# Reshaping a minibinder against a CRP-like cAMP-binding protein

The surface covered by the binder was largely helical, edged by strands and loops, with aromatic and small side chains lying among charged ones. It belonged to a CRP-like cAMP-binding protein from Bacteroidota, and the binder was a helical protein of 83 residues. Every structure and binding outcome here came from computation, not measurement.

Target sequence: MENLKSYLSTISPISEETWTAVSQLFTFEQLNEKEFFIEENKYAEKIAFLEEGCVRAFFTNNEAKEYNKQFFVAPSLIGAYTSLLTKTPNLIPQQALTECKIWIADFNELEKMYELYHDLERLGRKIAEFYFLEKEKKELEMALQNATERYLKFRKQFPNLEQVIPQYHIASYLGISATQLSRLRKNLHTVNY

Starting binder: SFTEDERYMVMYMAEFVADMIKALEAGDEAEYAYLQELVRDEFNLTDEQLDKFIAYFKEEFEENGVDEDVQERVLDFLRSLKQ

Here is the predicted structure of the unmutated complex.
Amino acid sequence: MENLKSYLSTISPISEETWTAVSQLFTFEQLNEKEFFIEENKYAEKIAFLEEGCVRAFFTNNEAKEYNKQFFVAPSLIGAYTSLLTKTPNLIPQQALTECKIWIADFNELEKMYELYHDLERLGRKIAEFYFLEKEKKELEMALQNATERYLKFRKQFPNLEQVIPQYHIASYLGISATQLSRLRKNLHTVNY
Amino acid sequence: SFTEDERYMVMYMAEFVADMIKALEAGDEAEYAYLQELVRDEFNLTDEQLDKFIAYFKEEFEENGVDEDVQERVLDFLRSLKQ
């Protein structure tokens, strides 16, 4: 639980009173590799702090091809925010790629606390602003950067992930084919050693 | 049948195999040789897994009407990966 407090404090200050109240909403759970935090077509009710492990958010087209939209590597927050906010079925399932340790809370109970703790509401706004900026940044990167630049950025953002998950998931995340990923990795190894 | 991990692996290999077929159909022998090198570097399959993947690709080639000379070149290469 100390890791959750530390993580939230990097985003916005919260009082000890607020932390004491909020922390009571969280319970520890484990996800096994390949288990879902939230499946497609389910109504989301929970959010979680990812203390250990890696989770992907992905969608599947009509031909059953998977597209990895985002990786969440601990420490991180996870949850199907569109489904939570709009009260509609989730379109982007979230699945453990490794064994995960999570702290899970009911989102409606957390929202009720916004009326009681202004600093918690401010934290919620800062979290939403952060993810908005990250989403816009990724959209620009996909529009403006080539595959090599995106791969190098992926390695910097997630320095150990390549050793933990299959290359298929990385190619999907970068929006390139398996052959393209293999080719660019080989060329970078040849140049950089 | 395939385990879940094998399913991801065969789908990953299928992208290389598709490009190998395209290279051979275009007469691009240099590209074909480079793709062979990439496959050797990317995959460490058991002989049992290779047999399952080769059978899968053979069926796919027949369903998609791949020219027999092209099929045999790719299948022979995949067989050469066995230990």

Each trial introduced mutations into the parent, meaning the best design so far, and was compared with it.

## 1. Y8F and E37S

With Y8F in helix 1 and E37S in helix 2, the design was predicted to fall behind the parent. The binder's Tyr8 had hydrogen-bonded to the target's Arg56 and Glu66 while resting against Tyr168 and His169. Its Glu37 had formed a salt bridge with the target's Lys186. Phenylalanine lacks the hydroxyl and serine the charge, so either could have mattered, but no reliable bound structure emerged to tell us.

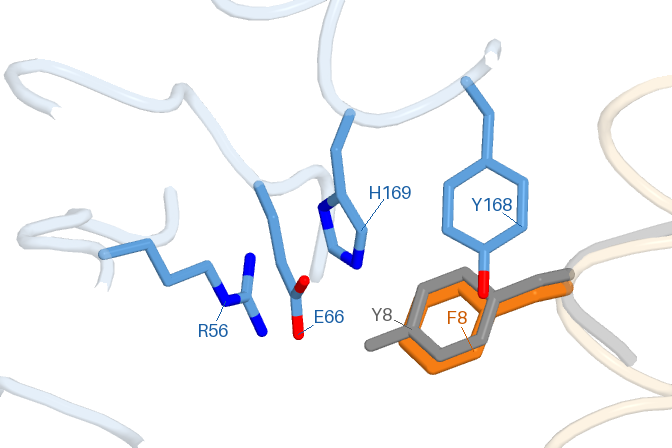
Y8F near the target's Arg56, Glu66, Tyr168 and His169, with the old side chain gray, the new one orange and target residues blue. Only one of the repeated predictions is pictured each time, with dashes for its possible hydrogen bonds; the text counts only contacts that most of the models share.

## 2. D5K and D19L

It seemed from the model that D5K and D19L, both in helix 1, left affinity far lower. The binder's Asp5 had paired with the target's Lys34, and its Asp19 had hydrogen-bonded to Thr179. The variant's placement was uncertain, though lysine would plausibly repel Lys34 and leucine's side chain cannot hydrogen-bond.

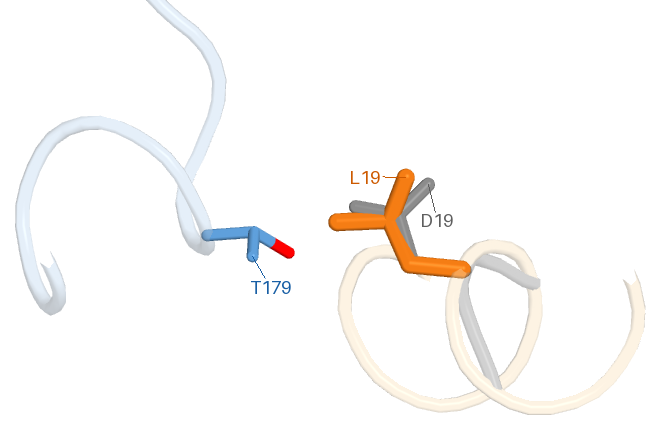
D19L beside the target's Thr179, with the variant laid onto the parent's pose.

## 3. F16E and Y34E

Within the binder, F16E in helix 1 and Y34E in helix 2 increased predicted affinity. Phe16 had leaned on the target's Ala178, Thr179 and Ser182; glutamate still lay against Ala178 and Thr179 and now hydrogen-bonded to Ser182. Tyr34 had rested on the target's Arg183 and Lys186, whereas Glu34 formed a salt bridge with Arg183, a natural match for this basic patch.

Elsewhere, the binder's Tyr12 gained hydrogen bonds to Ser182 and the Ala178 backbone, while Asp5 and Glu42 lost their salt bridges. Neither mutation could take sole credit, and both were carried forward.

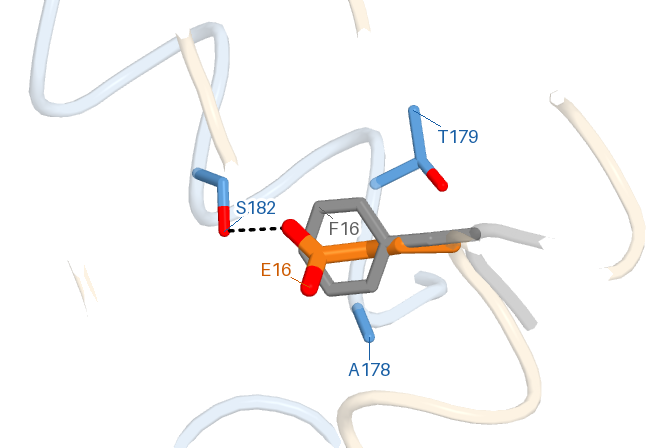
F16E with the target's Ala178, Thr179 and Ser182.

## 4. E16I

Against the target, E16I in helix 1 made for a better binder in the prediction. Isoleucine gave up the hydrogen bond to the target's Ser182 but stayed against Ala178 and Thr179, and the binder's Glu42 recovered its salt bridge with Arg185. Perhaps a compact nonpolar group suited those methyl-bearing target residues better than a charge. Ile16 joined the parent.

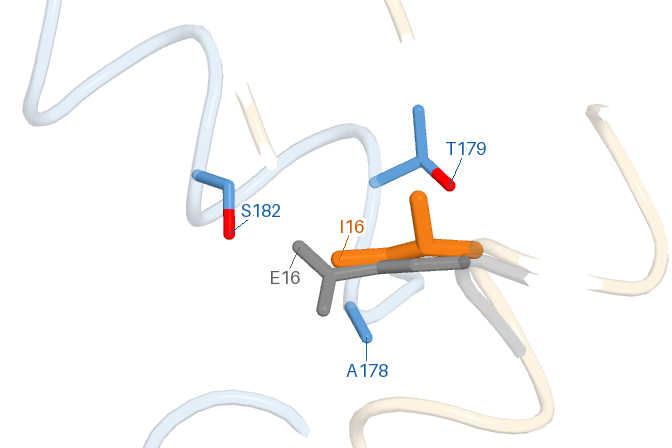
E16I with the target's Ala178, Thr179 and Ser182.

## 5. E59A

E59A, in helix 3, was likely neutral for binding. Neither side chain made lasting contact with the target, which probably explained the indifference. The binder's Tyr8 picked up a hydrogen bond to the target's Arg56, without evident benefit, and the parent stayed.

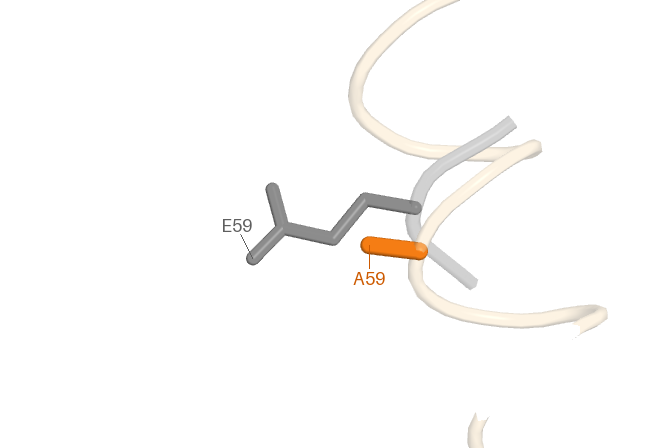
E59A, with no target residue close enough to be drawn.

## 6. L38V

When L38V was tried in helix 2, it came out behind the parent in the model. The binder's Leu38 had nestled against the target's Ser182, Arg183 and Lys186, while valine only grazed Ser182 and Arg183. Arginine and lysine have greasy stems beneath their charges, and the shorter valine apparently could not cover them.

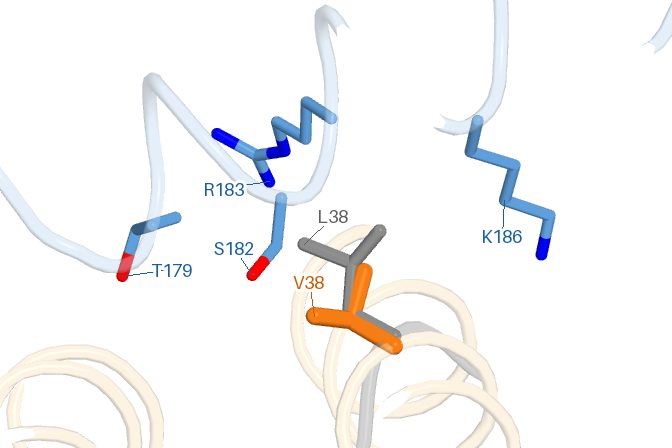
L38V among the target's Thr179, Ser182, Arg183 and Lys186.

## 7. Y8K and F61L

Y8K in helix 1, with F61L in helix 3, appeared to leave computed affinity much lower. The binder's Tyr8 had lain against the target's Pro166, Tyr168 and His169, whereas Phe61 had no consistent target contact. No dependable complex was obtained. Losing the interface ring was the obvious suspect, although F61L might have disturbed the binder's own fold.

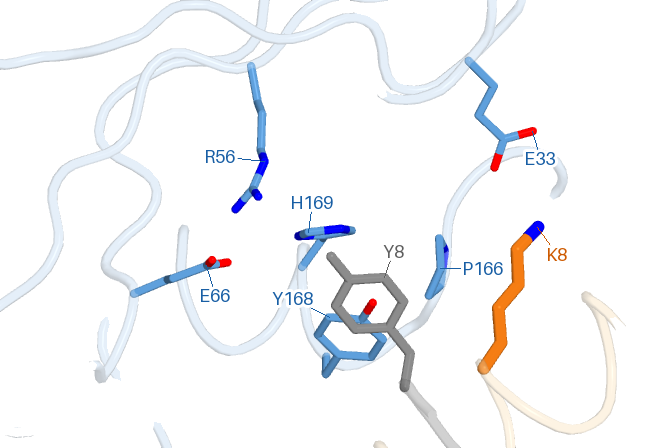
Y8K near the target's Glu33, Arg56, Glu66, Pro166, Tyr168 and His169.

## 8. Y8H and E37D

Together, Y8H in helix 1 and E37D in helix 2 sharply decreased predicted affinity. Histidine hydrogen-bonded to the target's Glu66 and Tyr168 and still lay against Tyr168, but no longer covered Pro166 or His169. Asp37 formed a salt bridge with the target's Lys186, which Glu37 had only brushed in this parent.

The binder's Met11 also lost contact with Tyr168, and its Tyr12 lost Leu181 and the hydrogen bond to the Ala178 backbone. The new polar contacts seemingly could not repay a loosened helix 1.

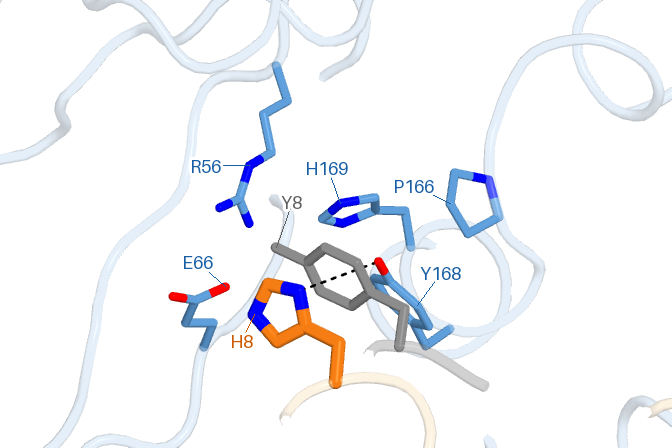
Y8H with the target's Arg56, Glu66, Pro166, Tyr168 and His169.

## 9. E15I

E15I, in helix 1, made for a far worse binder by prediction. The binder's Glu15 had rested on the target's Ala178 and hydrogen-bonded to its backbone. Isoleucine's side chain cannot make that bond, which may be why the variant found no convincing placement. The residue that had suited position 16 did not suit its neighbor.

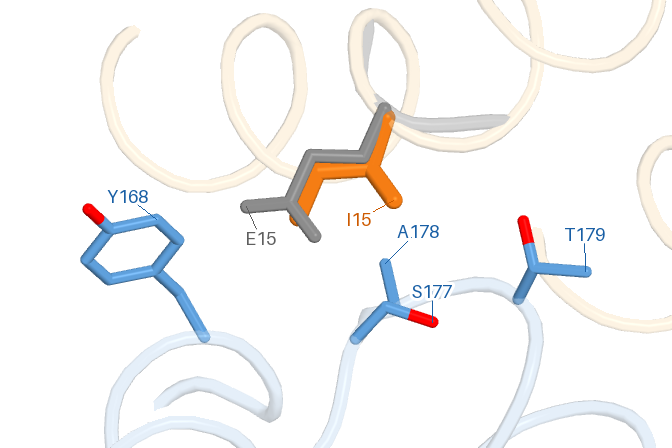
E15I near the target's Tyr168, Ser177, Ala178 and Thr179, with the variant laid onto the parent's pose.

## 10. E4Y and E42A

E4Y in helix 1 and E42A in helix 2 were, as a pair, likely beneficial for binding. Tyr4 stayed against the target's Lys34 but traded the salt bridge for a hydrogen bond to Gln95. Ala42 gave up glutamate's contacts with the target's Ser182 and Arg185, and its backbone hydrogen-bonded to Gln167.

Meanwhile, the binder's Tyr8 regained hydrogen bonds to Arg56 and Glu66, suggesting that helix 1 sat more snugly. Both mutations entered the parent, their separate contributions unknown.

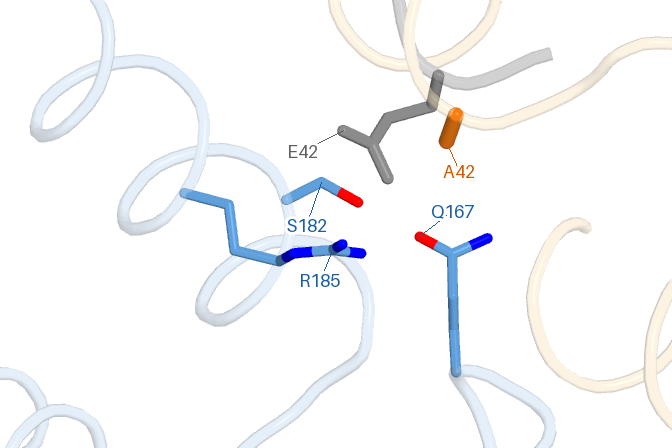
E42A with the target's Gln167, Ser182 and Arg185.

## 11. Y8K and V70I

A design with Y8K in helix 1 and V70I in helix 4 was computed to finish far behind the parent. The binder's Val70 had no regular contact with the target, while Tyr8 combined its hydrogen bonds with close contact against Glu66, Pro166, Tyr168 and His169. The variant could not be placed with confidence, and suspicion again fell on the lysine.

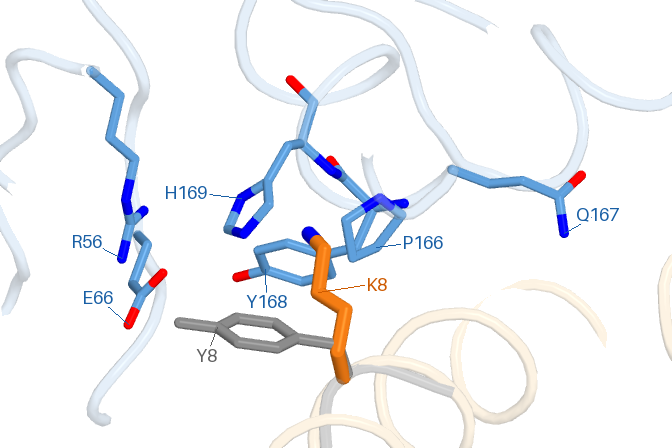
Y8K near the target's Arg56, Glu66, Pro166, Gln167, Tyr168 and His169, with the variant laid onto the parent's pose.

## 12. Y8K

Y8K alone seemed to leave modelled affinity far lower. Again no trustworthy complex formed, and this time the mutation was isolated. A flexible, charged chain presumably could not replace a ring that both covered the target's Tyr168 and His169 and linked Arg56 with Glu66.

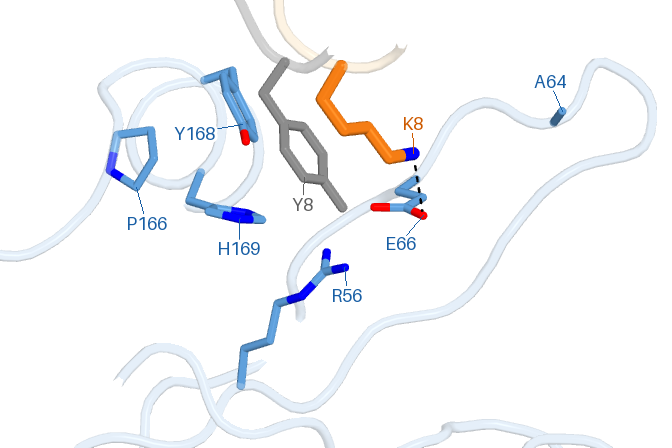
Y8K near the target's Arg56, Ala64, Glu66, Pro166, Tyr168 and His169.

## 13. Y8K and M9E

Within helix 1, Y8K and M9E greatly decreased expected affinity. Lys8 formed a salt bridge with the target's Glu66 and lay against Tyr168, but lost Arg56, Pro166 and His169. Glu9 hydrogen-bonded to the target's Gln167, where methionine had made no lasting contact. The binder's Tyr4, Met11 and Tyr12 also lost contacts, so the added polar pairings apparently could not stand in for the tyrosine.

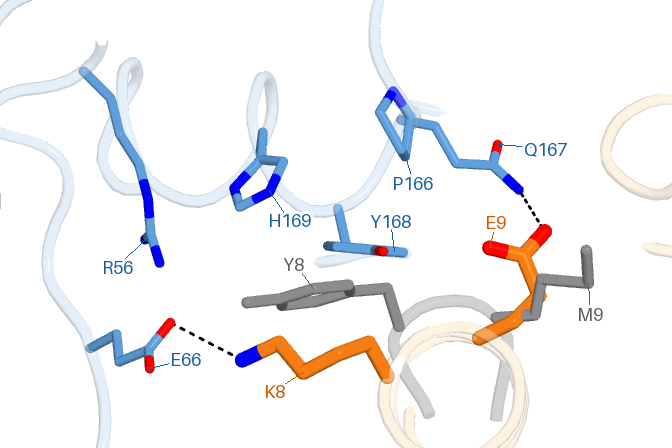
Y8K and M9E with the target's Arg56, Glu66, Pro166, Gln167, Tyr168 and His169.

## 14. S1G and M9E

S1G, in the opening loop, and M9E, in helix 1, made for an essentially unchanged binder in the model. Position 1 stayed clear of the target, and Glu9 again hydrogen-bonded to the target's Gln167. That bond may have been worth little more than the bonds to water it replaced. Neither mutation was kept.

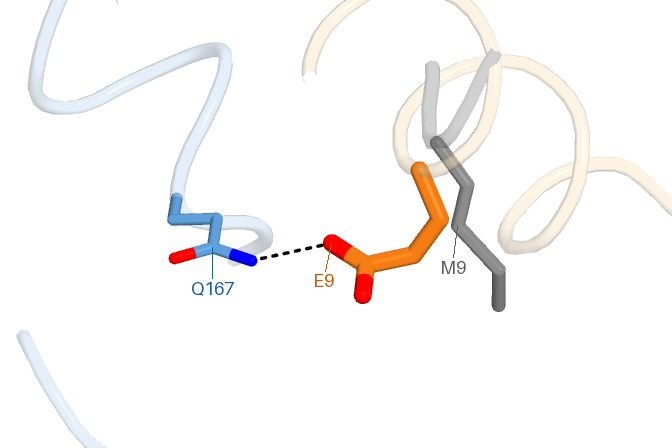
M9E beside the target's Gln167.

## 15. L38N

L38N, in helix 2, was likely very detrimental to binding. Asparagine put a polar amide where the binder's Leu38 had covered the target's Ser182, Arg183 and Lys186, and no reliable bound arrangement resulted. Taken with valine, this suggested that the site needed both reach and nonpolar character.

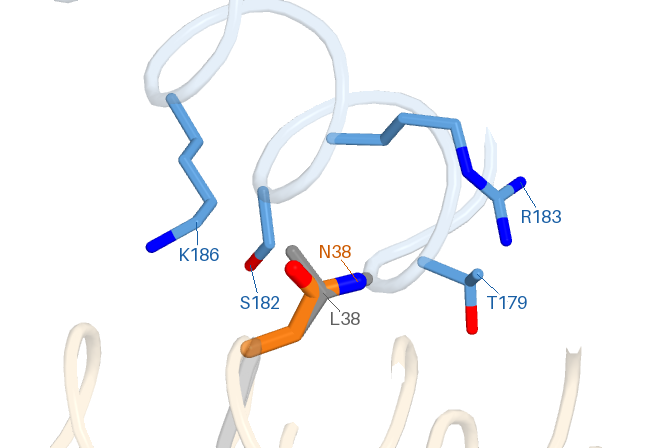
L38N near the target's Thr179, Ser182, Arg183 and Lys186, with the variant laid onto the parent's pose.

## What this target wanted

The best design came from trial 10 and differed from the start by E4Y, F16I, Y34E and E42A. It was predicted to bind far better than the start, with a confidently modelled interface.

Final binder: SFTYDERYMVMYMAEIVADMIKALEAGDEAEYAELQELVRDAFNLTDEQLDKFIAYFKEEFEENGVDEDVQERVLDFLRSLKQ

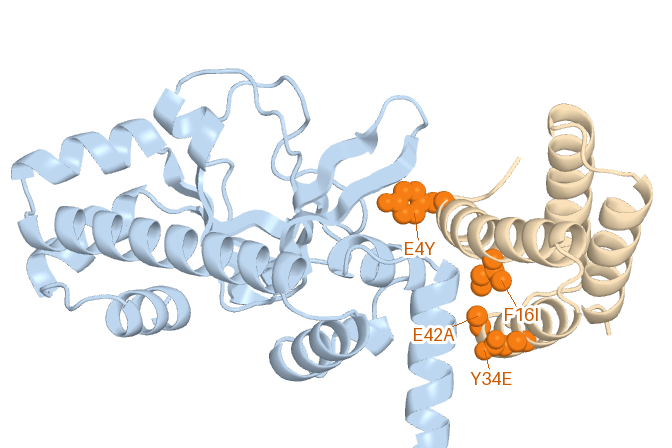
The final complex, with the target pale blue, the binder pale orange and side chains that differ from the start as orange spheres.

Along binder helix 1, the predictions favored tyrosine at 8, with its ring against the target's Pro166, Tyr168 and His169 and its hydroxyl toward Arg56 and Glu66. They favored glutamate at 15, which bonded to the Ala178 backbone and, in the final design, paired with Lys65, and nonpolar isoleucine at 16 against Ala178. The binder's Tyr12 lay against Gln167, Tyr168, Ala178 and Leu181 but was never varied.

Along helix 2, they favored leucine at 38, surrounded by Glu31, Glu34 and Asp41 facing the target's Arg183 and Lys186. Glu31 and Asp41 went untested, while Glu34, like Tyr4 and Ala42, was supported only as part of a pair.

The predictions argued against replacing Tyr8, putting isoleucine at 15, shortening Leu38 or making it polar, and combining D5K with D19L. An extra hydrogen bond or salt bridge was no guarantee of better predicted binding, especially when a well-fitted side chain was given up for it.